# Shaping a minibinder for a TIM barrel protein from Hypericibacter

Our target was a xylose isomerase-like TIM barrel domain-containing protein from Hypericibacter, possibly just one domain of it. Its site offered a strand available for backbone pairing, flanked by helices and loops bearing aromatic and charged side chains.

The target sequence: MRNNDPRSRCIAILPDALVNGHLLAPGDPRREPLLRAFALLDDAGFGIVQLPPNDLSVERARASLDFALDQVADYLKHGYRILQVEMGAPPAWRSYLRQEIRRPAVAGIESFQLRADEAGLQAFAERLAAIRRAAGPSSASAVG

The starting minibinder, 63 residues long: MNLNKKYKSKVYRYDEKSGKYVLVKEIEYSLKELLEIQKEKDILAVMYDPEGRIKFILFGSSQ

Computed backbone of the complex, before any changes:
């Protein structure tokens, strides 16, 4: 029994911009808050699903979302806690594919609007801790 | 955050003829190594923890 950590039952769906914080120049003021947000998720044991890049065509974004969501479909059925993290304006393709993105969120998934500043990061850390406390080895105990 | 930690990874590439992602490589990658492959914006990586659960699903960057 190697990994009995409740944190492994939590998945965050992240906007492209948050994941790509690693690509920002070292002096960019947005970089540190984004790296901090990513680190908070990793420290809390969340699995991470990136949304497709903002500049994809609708067709490419659809294929990308279908593939990514299919990879985690069984997790949704087995009581994983899913957090949809939102930041700023959505990518252009999102207005055409809202149903695909919303399906995981509608299935009892929590949403969180992240502000990449100190207060936003503190609230984020508190939300992650709350989700971890609710996500035991068996989420069935949290029957609603 | 340890960018050098290695994860068992499946790398897919979007195939324009089929309109689907096709598996092209299975290898242990770190996040740092994946970020260095960043000019291949057609790629998607599924990275697994030691228990076989998905840890990351990440796209190649357009940078």
């Amino acid at each position: 029994m190697r990994n009995n950590d409740p944190r492994s039952r939590c998945i965050a769906i992240l906007p492209d911009a948050l994941v790509n914080g690693h690509l920002l120049a070292p002096g960019d003021p947005r970089r540190e808050p984004l790296l901090r947000a990513f680190a908070l998720l990793d420290d809390a044991g969340f699995g991470i699903v990136q949304l497709p890049p903002n500049d994809l065509s609708v067709e490419r974004a659809r294929a990308s979302l279908d593939f990514a969501l299919d990879q985690v479909a069984d997790y949704l059925k087995h009581g994983y806690r899913i957090l949809q993290v939102e930041m700023g304006a959505p990518p252009a393709w999102r207005s055409y594919l809202r149903q695909e993105i919303r399906r995981p969120a509608v299935a009892g998934i929590e949403s969180f609007q992240l502000r990449a500043d100190e207060a936003g990061l503190q609230a984020f850390a508190e939300r992650l801790a709350a989700i971890r406390r609710a996500a035991g080895p068996s989420s069935a105990s949290a029957v609603g | 955050m340890n960018l050098n930690k290695k994860y068992k990874s499946k790398v897919y590439r979007y195939d324009e003829k089929s309109g689907k992602y096709v598996l092209v490589k299975e290898i242990e990658y770190s996040l740092k190594e994946l970020l260095e492959i960043q000019k291949e914006k057609d790629i998607l990586a599924v990275m697994y923890d030691p228990e076989g659960r998905i840890k990351f699903i990440l796209f190649g960057s357009s940078q």

Binder residues Lys55 to Phe59 ran along the target's strand, pairing with its Ile48 and Gln50. Nearby, the target presented Phe38 and Asp42 on one helix, and Ser64 and Phe67 on another.

Every structure and every verdict on binding here came from calculation, not experiment. A script chose the edits, and each mutant was compared with the parent sequence, meaning the best design up to that point.

## 1. Tryptophan in place of Leu3, alanine in place of Tyr21

We began with a pair of edits. The binder's Leu3, in a loop, rested against target His22, while Tyr21, on its second strand, lay against target Ser64 and Phe67 and hydrogen-bonded to the serine.

Predicted affinity fell. Trp3 reached target Phe38 as well as His22, but Ala21 kept only Phe67, and the binder shifted, losing contacts with target Arg60. Removing the tyrosine ring may have been the cost, though the edits were not separated.

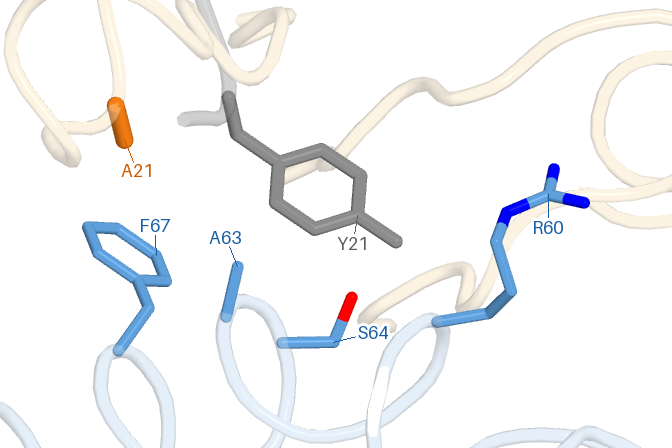
Alanine (orange) in place of binder Tyr21 (gray), with target Arg60, Ala63, Ser64 and Phe67 in blue. Each close-up shows one of several predicted models, with close polar atoms joined by dashes; only those that persist from model to model count as bonds in the text.

## 2. Aspartate in place of Lys55

Lys55 sat on the binder's fourth strand, the pairing strand. Its side chain formed a salt bridge with target Asp42 and a hydrogen bond to the backbone of target Phe46, while its own backbone paired with target Ile48.

This mutant scored below the parent sequence. Of those interactions, Asp55 retained only the backbone pairing. A short, negative side chain was probably a poor substitute for an amine that could reach both partners.

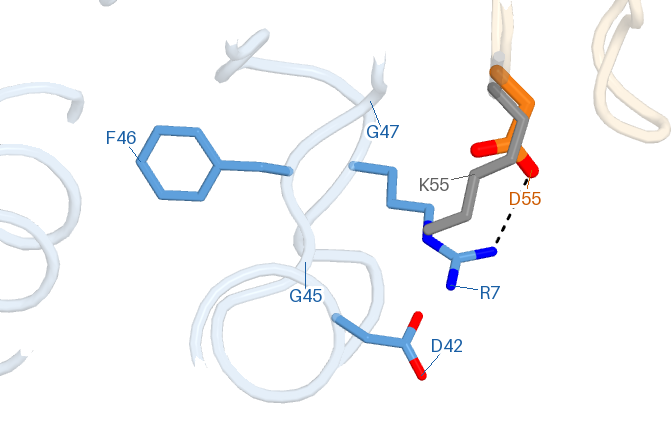
Aspartate in place of binder Lys55, near target Arg7, Asp42 and Phe46.

## 3. Tryptophan in place of Phe56

Next door on that strand, the binder's Phe56 nestled against target Phe38 and Ile48.

The calculation disfavored the edit. Trp56 touched the same two residues, so the local contacts offered no clear explanation. Perhaps the larger ring fitted the space less comfortably.

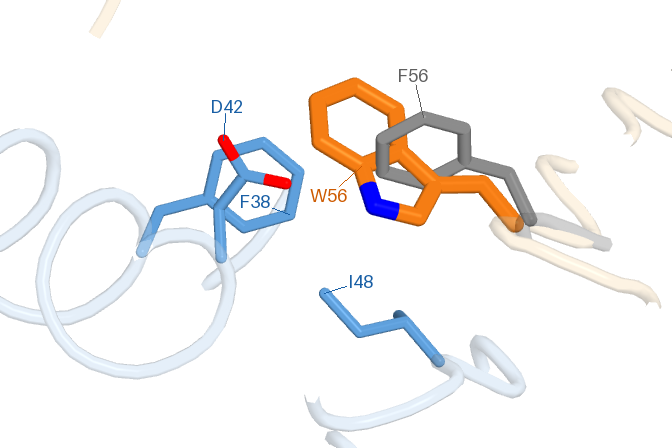
Tryptophan in place of binder Phe56, beside target Phe38, Asp42 and Ile48.

## 4. Isoleucine in place of Lys55

Here a branched hydrocarbon replaced the binder lysine that reached target Asp42 and the backbone of Phe46.

The result was a predicted loss. Ile55 preserved the pairing with target Ile48 but made neither side-chain bond. Since neutral and acidic replacements both fell short, the likely common cause was the missing amine, rather than charge repulsion alone.

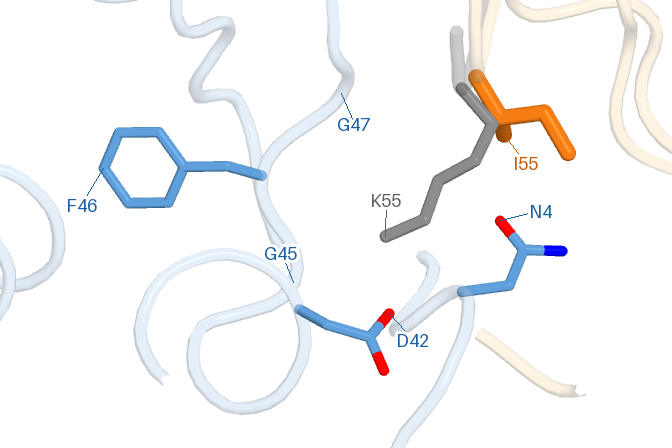
Isoleucine in place of binder Lys55, with target Asp42, Gly45 and Phe46.

## 5. Glutamate in place of Tyr12, tryptophan in place of Phe59

Tyr12, on the binder's first strand, leaned on target Phe67. Phe59, on the pairing strand, made a backbone hydrogen bond to target Gln50 and fitted among Gln50, Leu51, Pro52 and Ser64.

Predicted affinity fell sharply, and the binder could not be placed reliably enough to read new contacts. A charge beside target Phe67, an oversized ring at binder position 59, or both could have been responsible.

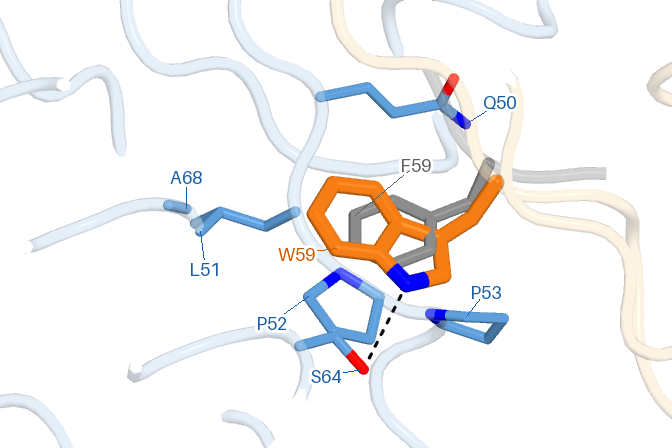
Tryptophan in place of binder Phe59, with target Gln50, Leu51, Pro52 and Ser64.

## 6. Leucine in place of Ile54

In the loop just before the pairing strand, the binder's Ile54 touched target Gln71, Val72 and Tyr75, with a backbone hydrogen bond to that tyrosine.

The mutant scored about level with the parent sequence and was not kept. Leu54 held on to Tyr75 but let go of the other two, suggesting some tolerance in the shape of this hydrophobic side chain.

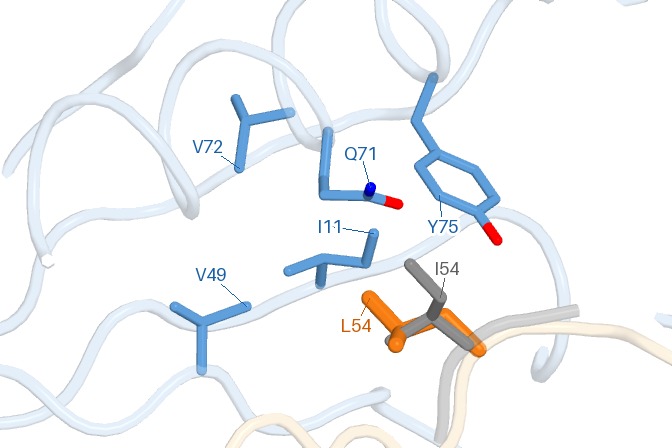
Leucine in place of binder Ile54, near target Gln71, Val72 and Tyr75.

## 7. Isoleucine in place of Leu3

This edit moved the branch point of binder Leu3, whose only partner was target His22.

Predicted affinity hardly moved, and leucine stayed. Ile3 met the same histidine, which apparently had little preference between the isomers.

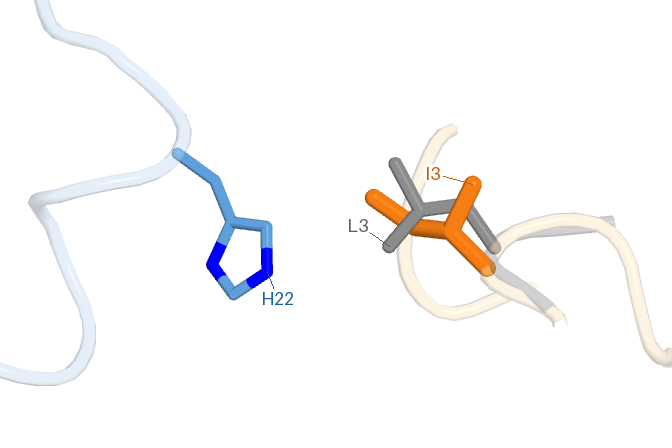
Isoleucine in place of binder Leu3, beside target His22.

## 8. Histidine in place of Arg53

The binder's Arg53, another loop residue, lay against Asn3 near the start of the target chain.

The calculation was essentially indifferent, so the parent sequence stood. His53 touched target Tyr75 instead, perhaps trading one modest contact for another.

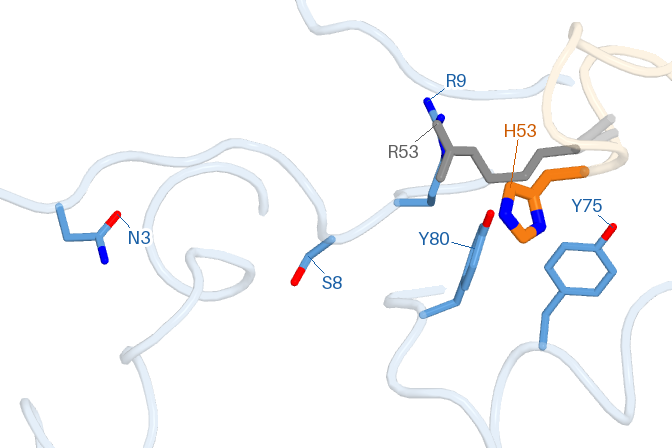
Histidine in place of binder Arg53, with target Asn3, Tyr75 and Tyr80.

## 9. Aspartate in place of Tyr14

On the binder's first strand, Tyr14 rested against target Arg60.

The predicted loss was large. Although aspartate can pair with arginine, Asp14 found no lasting partner, and the binder shifted on the target. The ring probably supplied reach and surface that a short carboxylate could not.

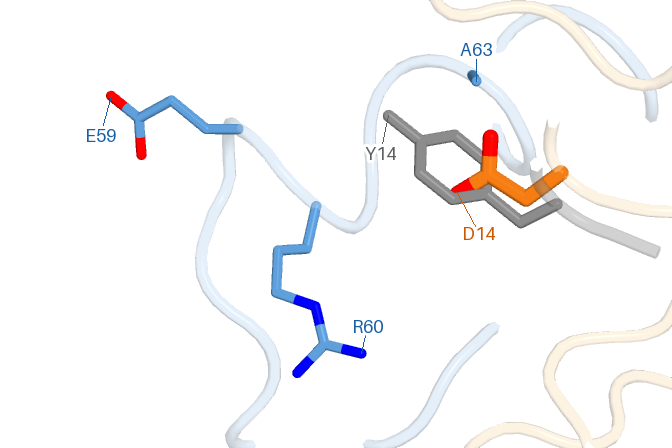
Aspartate in place of binder Tyr14, near target Glu59, Arg60 and Ala63.

## 10. Tyrosine in place of Phe56

This edit added a hydroxyl to the binder ring lying against target Phe38 and Ile48.

Predicted affinity rose, and the mutant became the parent sequence. Tyr56 kept both contacts and added a hydrogen bond to target Asp42. That bond, which tryptophan had not made, plausibly explained the gain: tyrosine suited a hydrophobic patch with an acid at its edge.

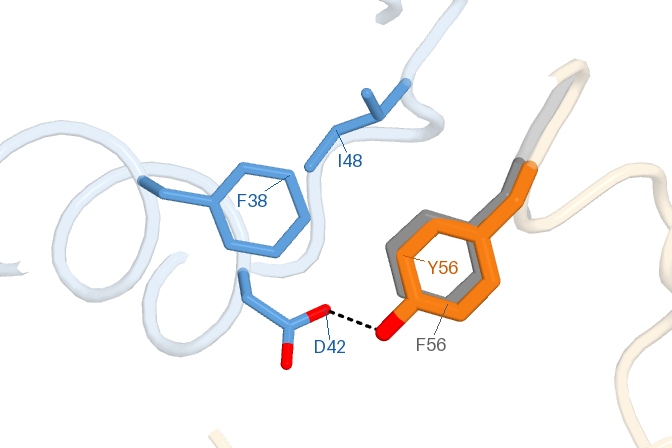
Tyrosine in place of binder Phe56, with target Phe38, Asp42 and Ile48.

## 11. Isoleucine in place of Leu44

Leu44, on the binder's third strand, was one of several side chains gathered around target Phe67.

There was no appreciable predicted change, and the edit was left behind. Ile44 touched target Ser64 as well as Phe67; either hydrocarbon seemed adequate to cover the ring.

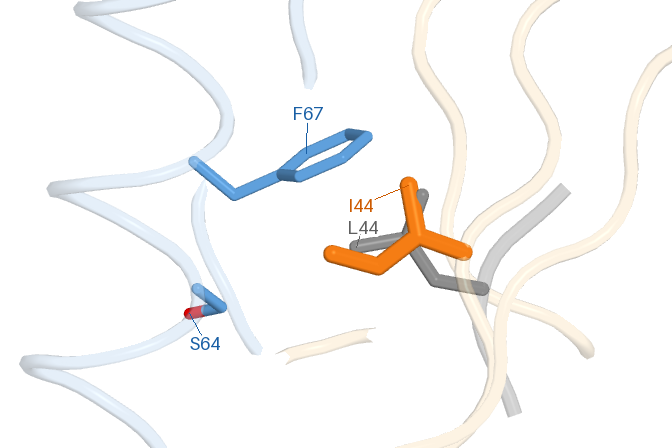
Isoleucine in place of binder Leu44, beside target Ser64 and Phe67.

## 12. Aspartate in place of Tyr21

In the current parent sequence, Tyr21 spread across target Ala63, Ser64 and Phe67.

Predicted affinity was lower with aspartate. Asp21 only grazed Ala63 and Ser64 and no longer reached Phe67. As with the earlier alanine, a small side chain probably left too much of this helix uncovered.

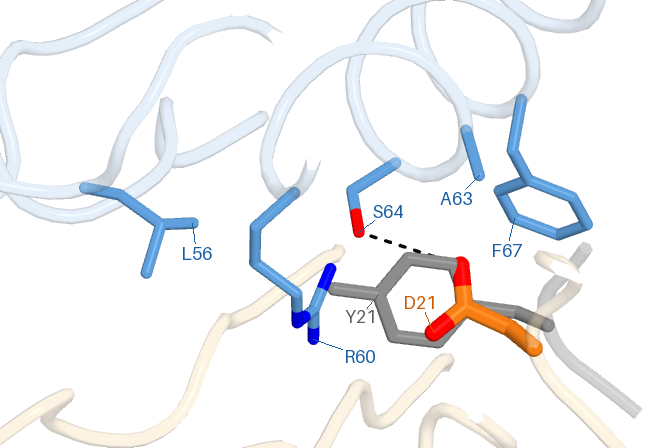
Aspartate in place of binder Tyr21, facing target Ala63, Ser64 and Phe67.

## 13. Arginine in place of Leu35

Over on the binder's helix, Leu35 made contact with target His22.

This mutant scored far above the parent sequence and replaced it. Arg35 still lay against His22, and elsewhere the backbone of binder Lys41 gained a hydrogen bond to target Arg60. Those contacts did not readily explain so large a change. A long, charged side chain may simply have suited this spot better than a hydrocarbon.

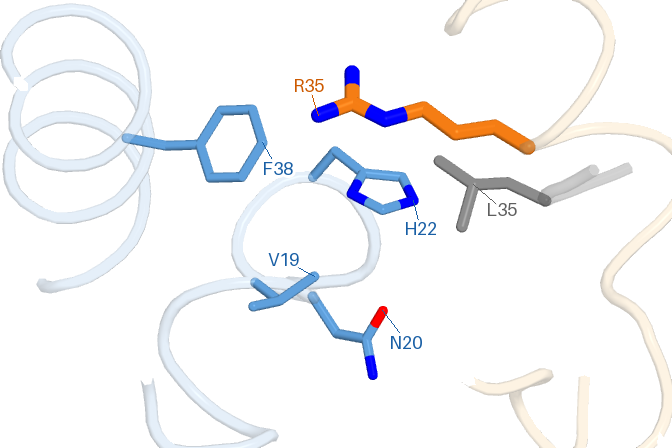
Arginine in place of binder Leu35, near target Val19, Asn20, His22 and Phe38.

## 14. Lysine in place of Glu51, arginine in place of Phe59

Glu51, in a binder loop, touched target Asn3. Binder Phe59 contacted target Gln50 through Pro53 and Ser64, with its backbone bonded to Gln50.

The calculation favored the pair, and both edits joined the parent sequence. Lys51 formed a salt bridge with target Asp5. Arg59 kept the backbone bond and the contacts with Gln50 and Pro52, and hydrogen-bonded to Ser64. Binder Asp49 also gained a salt bridge with target Arg7. Better polar pairing likely outweighed the lost packing, but neither edit could be credited alone.

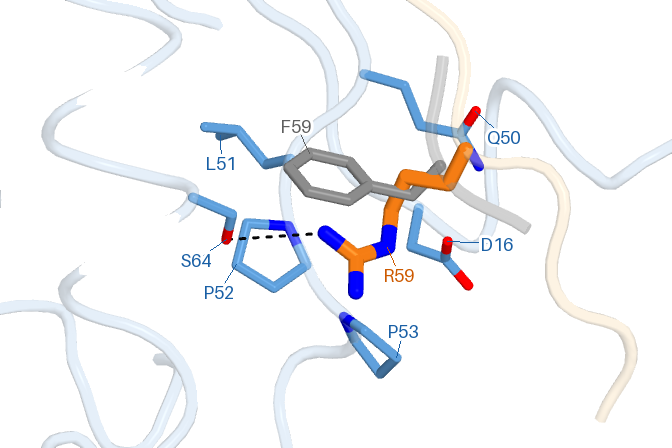
Arginine in place of binder Phe59, with target Asp16, Gln50, Pro52 and Ser64.

## 15. Alanine in place of Tyr56

The binder's Tyr56 held its ring against target Phe38 and Ile48 and offered its hydroxyl to Asp42.

With alanine, predicted affinity fell steeply. Ala56 merely brushed Ile48, and neighboring binder Lys55 lost its hydrogen bond to the backbone of target Phe46. The ring appeared to be an anchor, perhaps steadying its neighbor too.

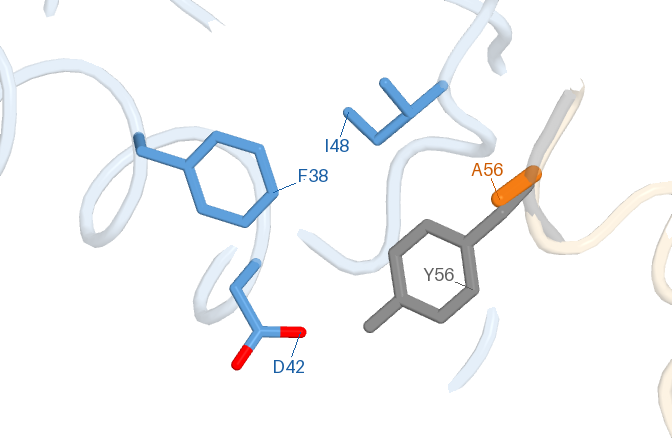
Alanine in place of binder Tyr56, opposite target Phe38, Asp42 and Ile48.

## 16. Asparagine in place of Leu44, phenylalanine in place of Arg59

Binder Leu44 now touched target Ser64 and Phe67. Binder Arg59 lay along target Gln50 and Pro52, with hydrogen bonds to Gln50 and Ser64.

The mutant scored far below the parent sequence. The binder shifted, and Asn44 kept only Phe67. The restored Phe59 touched more of the target but lacked the hydrogen bond to Ser64. Because earlier parent sequences had carried that phenylalanine, a polar amide against target Phe67 was a reasonable suspect, although the reversal could also have contributed.

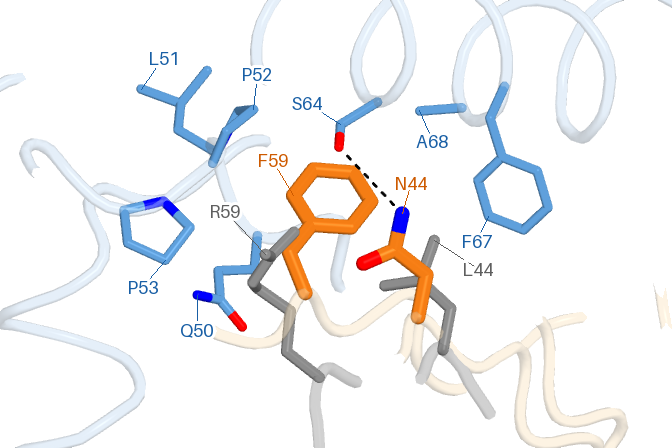
Phenylalanine in place of binder Arg59 and asparagine in place of Leu44, with target Gln50, Pro52, Ser64 and Phe67.

## What this target wanted from a binder

The best design was mutant 14, which scored far above the start and had a confidently predicted interface. It carried arginine in place of Leu35, lysine in place of Glu51, tyrosine in place of Phe56 and arginine in place of Phe59.

Its sequence: MNLNKKYKSKVYRYDEKSGKYVLVKEIEYSLKELREIQKEKDILAVMYDPKGRIKYILRGSSQ

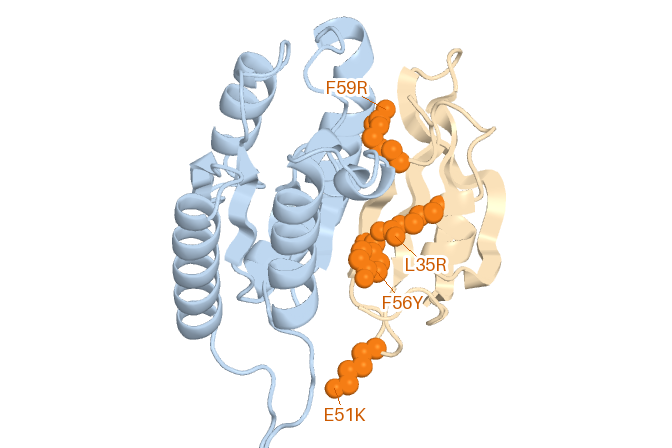
The whole final complex, with the target pale blue, the binder pale orange and the side chains that differ from the start as orange spheres.

The predictions favored a binder strand whose residues 55 and 57 paired with target Ile48 and Gln50. On that strand they preferred lysine at 55 and tyrosine at 56, both engaging target Asp42, with the ring covering target Phe38 and Ile48. Along the target helix bearing Phe67, they favored keeping the binder's tyrosines at 14 and 21. Tyrosine at 12 and leucine or isoleucine at 44 also looked worth keeping, though the losses there came from paired edits.

Positive charge was favored at binder position 35, and at 51 and 59 together, facing target Asp5 and Ser64. Conservative edits at binder positions 3, 53 and 54 made little predicted difference.

The calculations argued against removing the amine at binder position 55, putting alanine or tryptophan at 56, and trading the rings at 14 or 21 for a short acid, even with a target arginine nearby.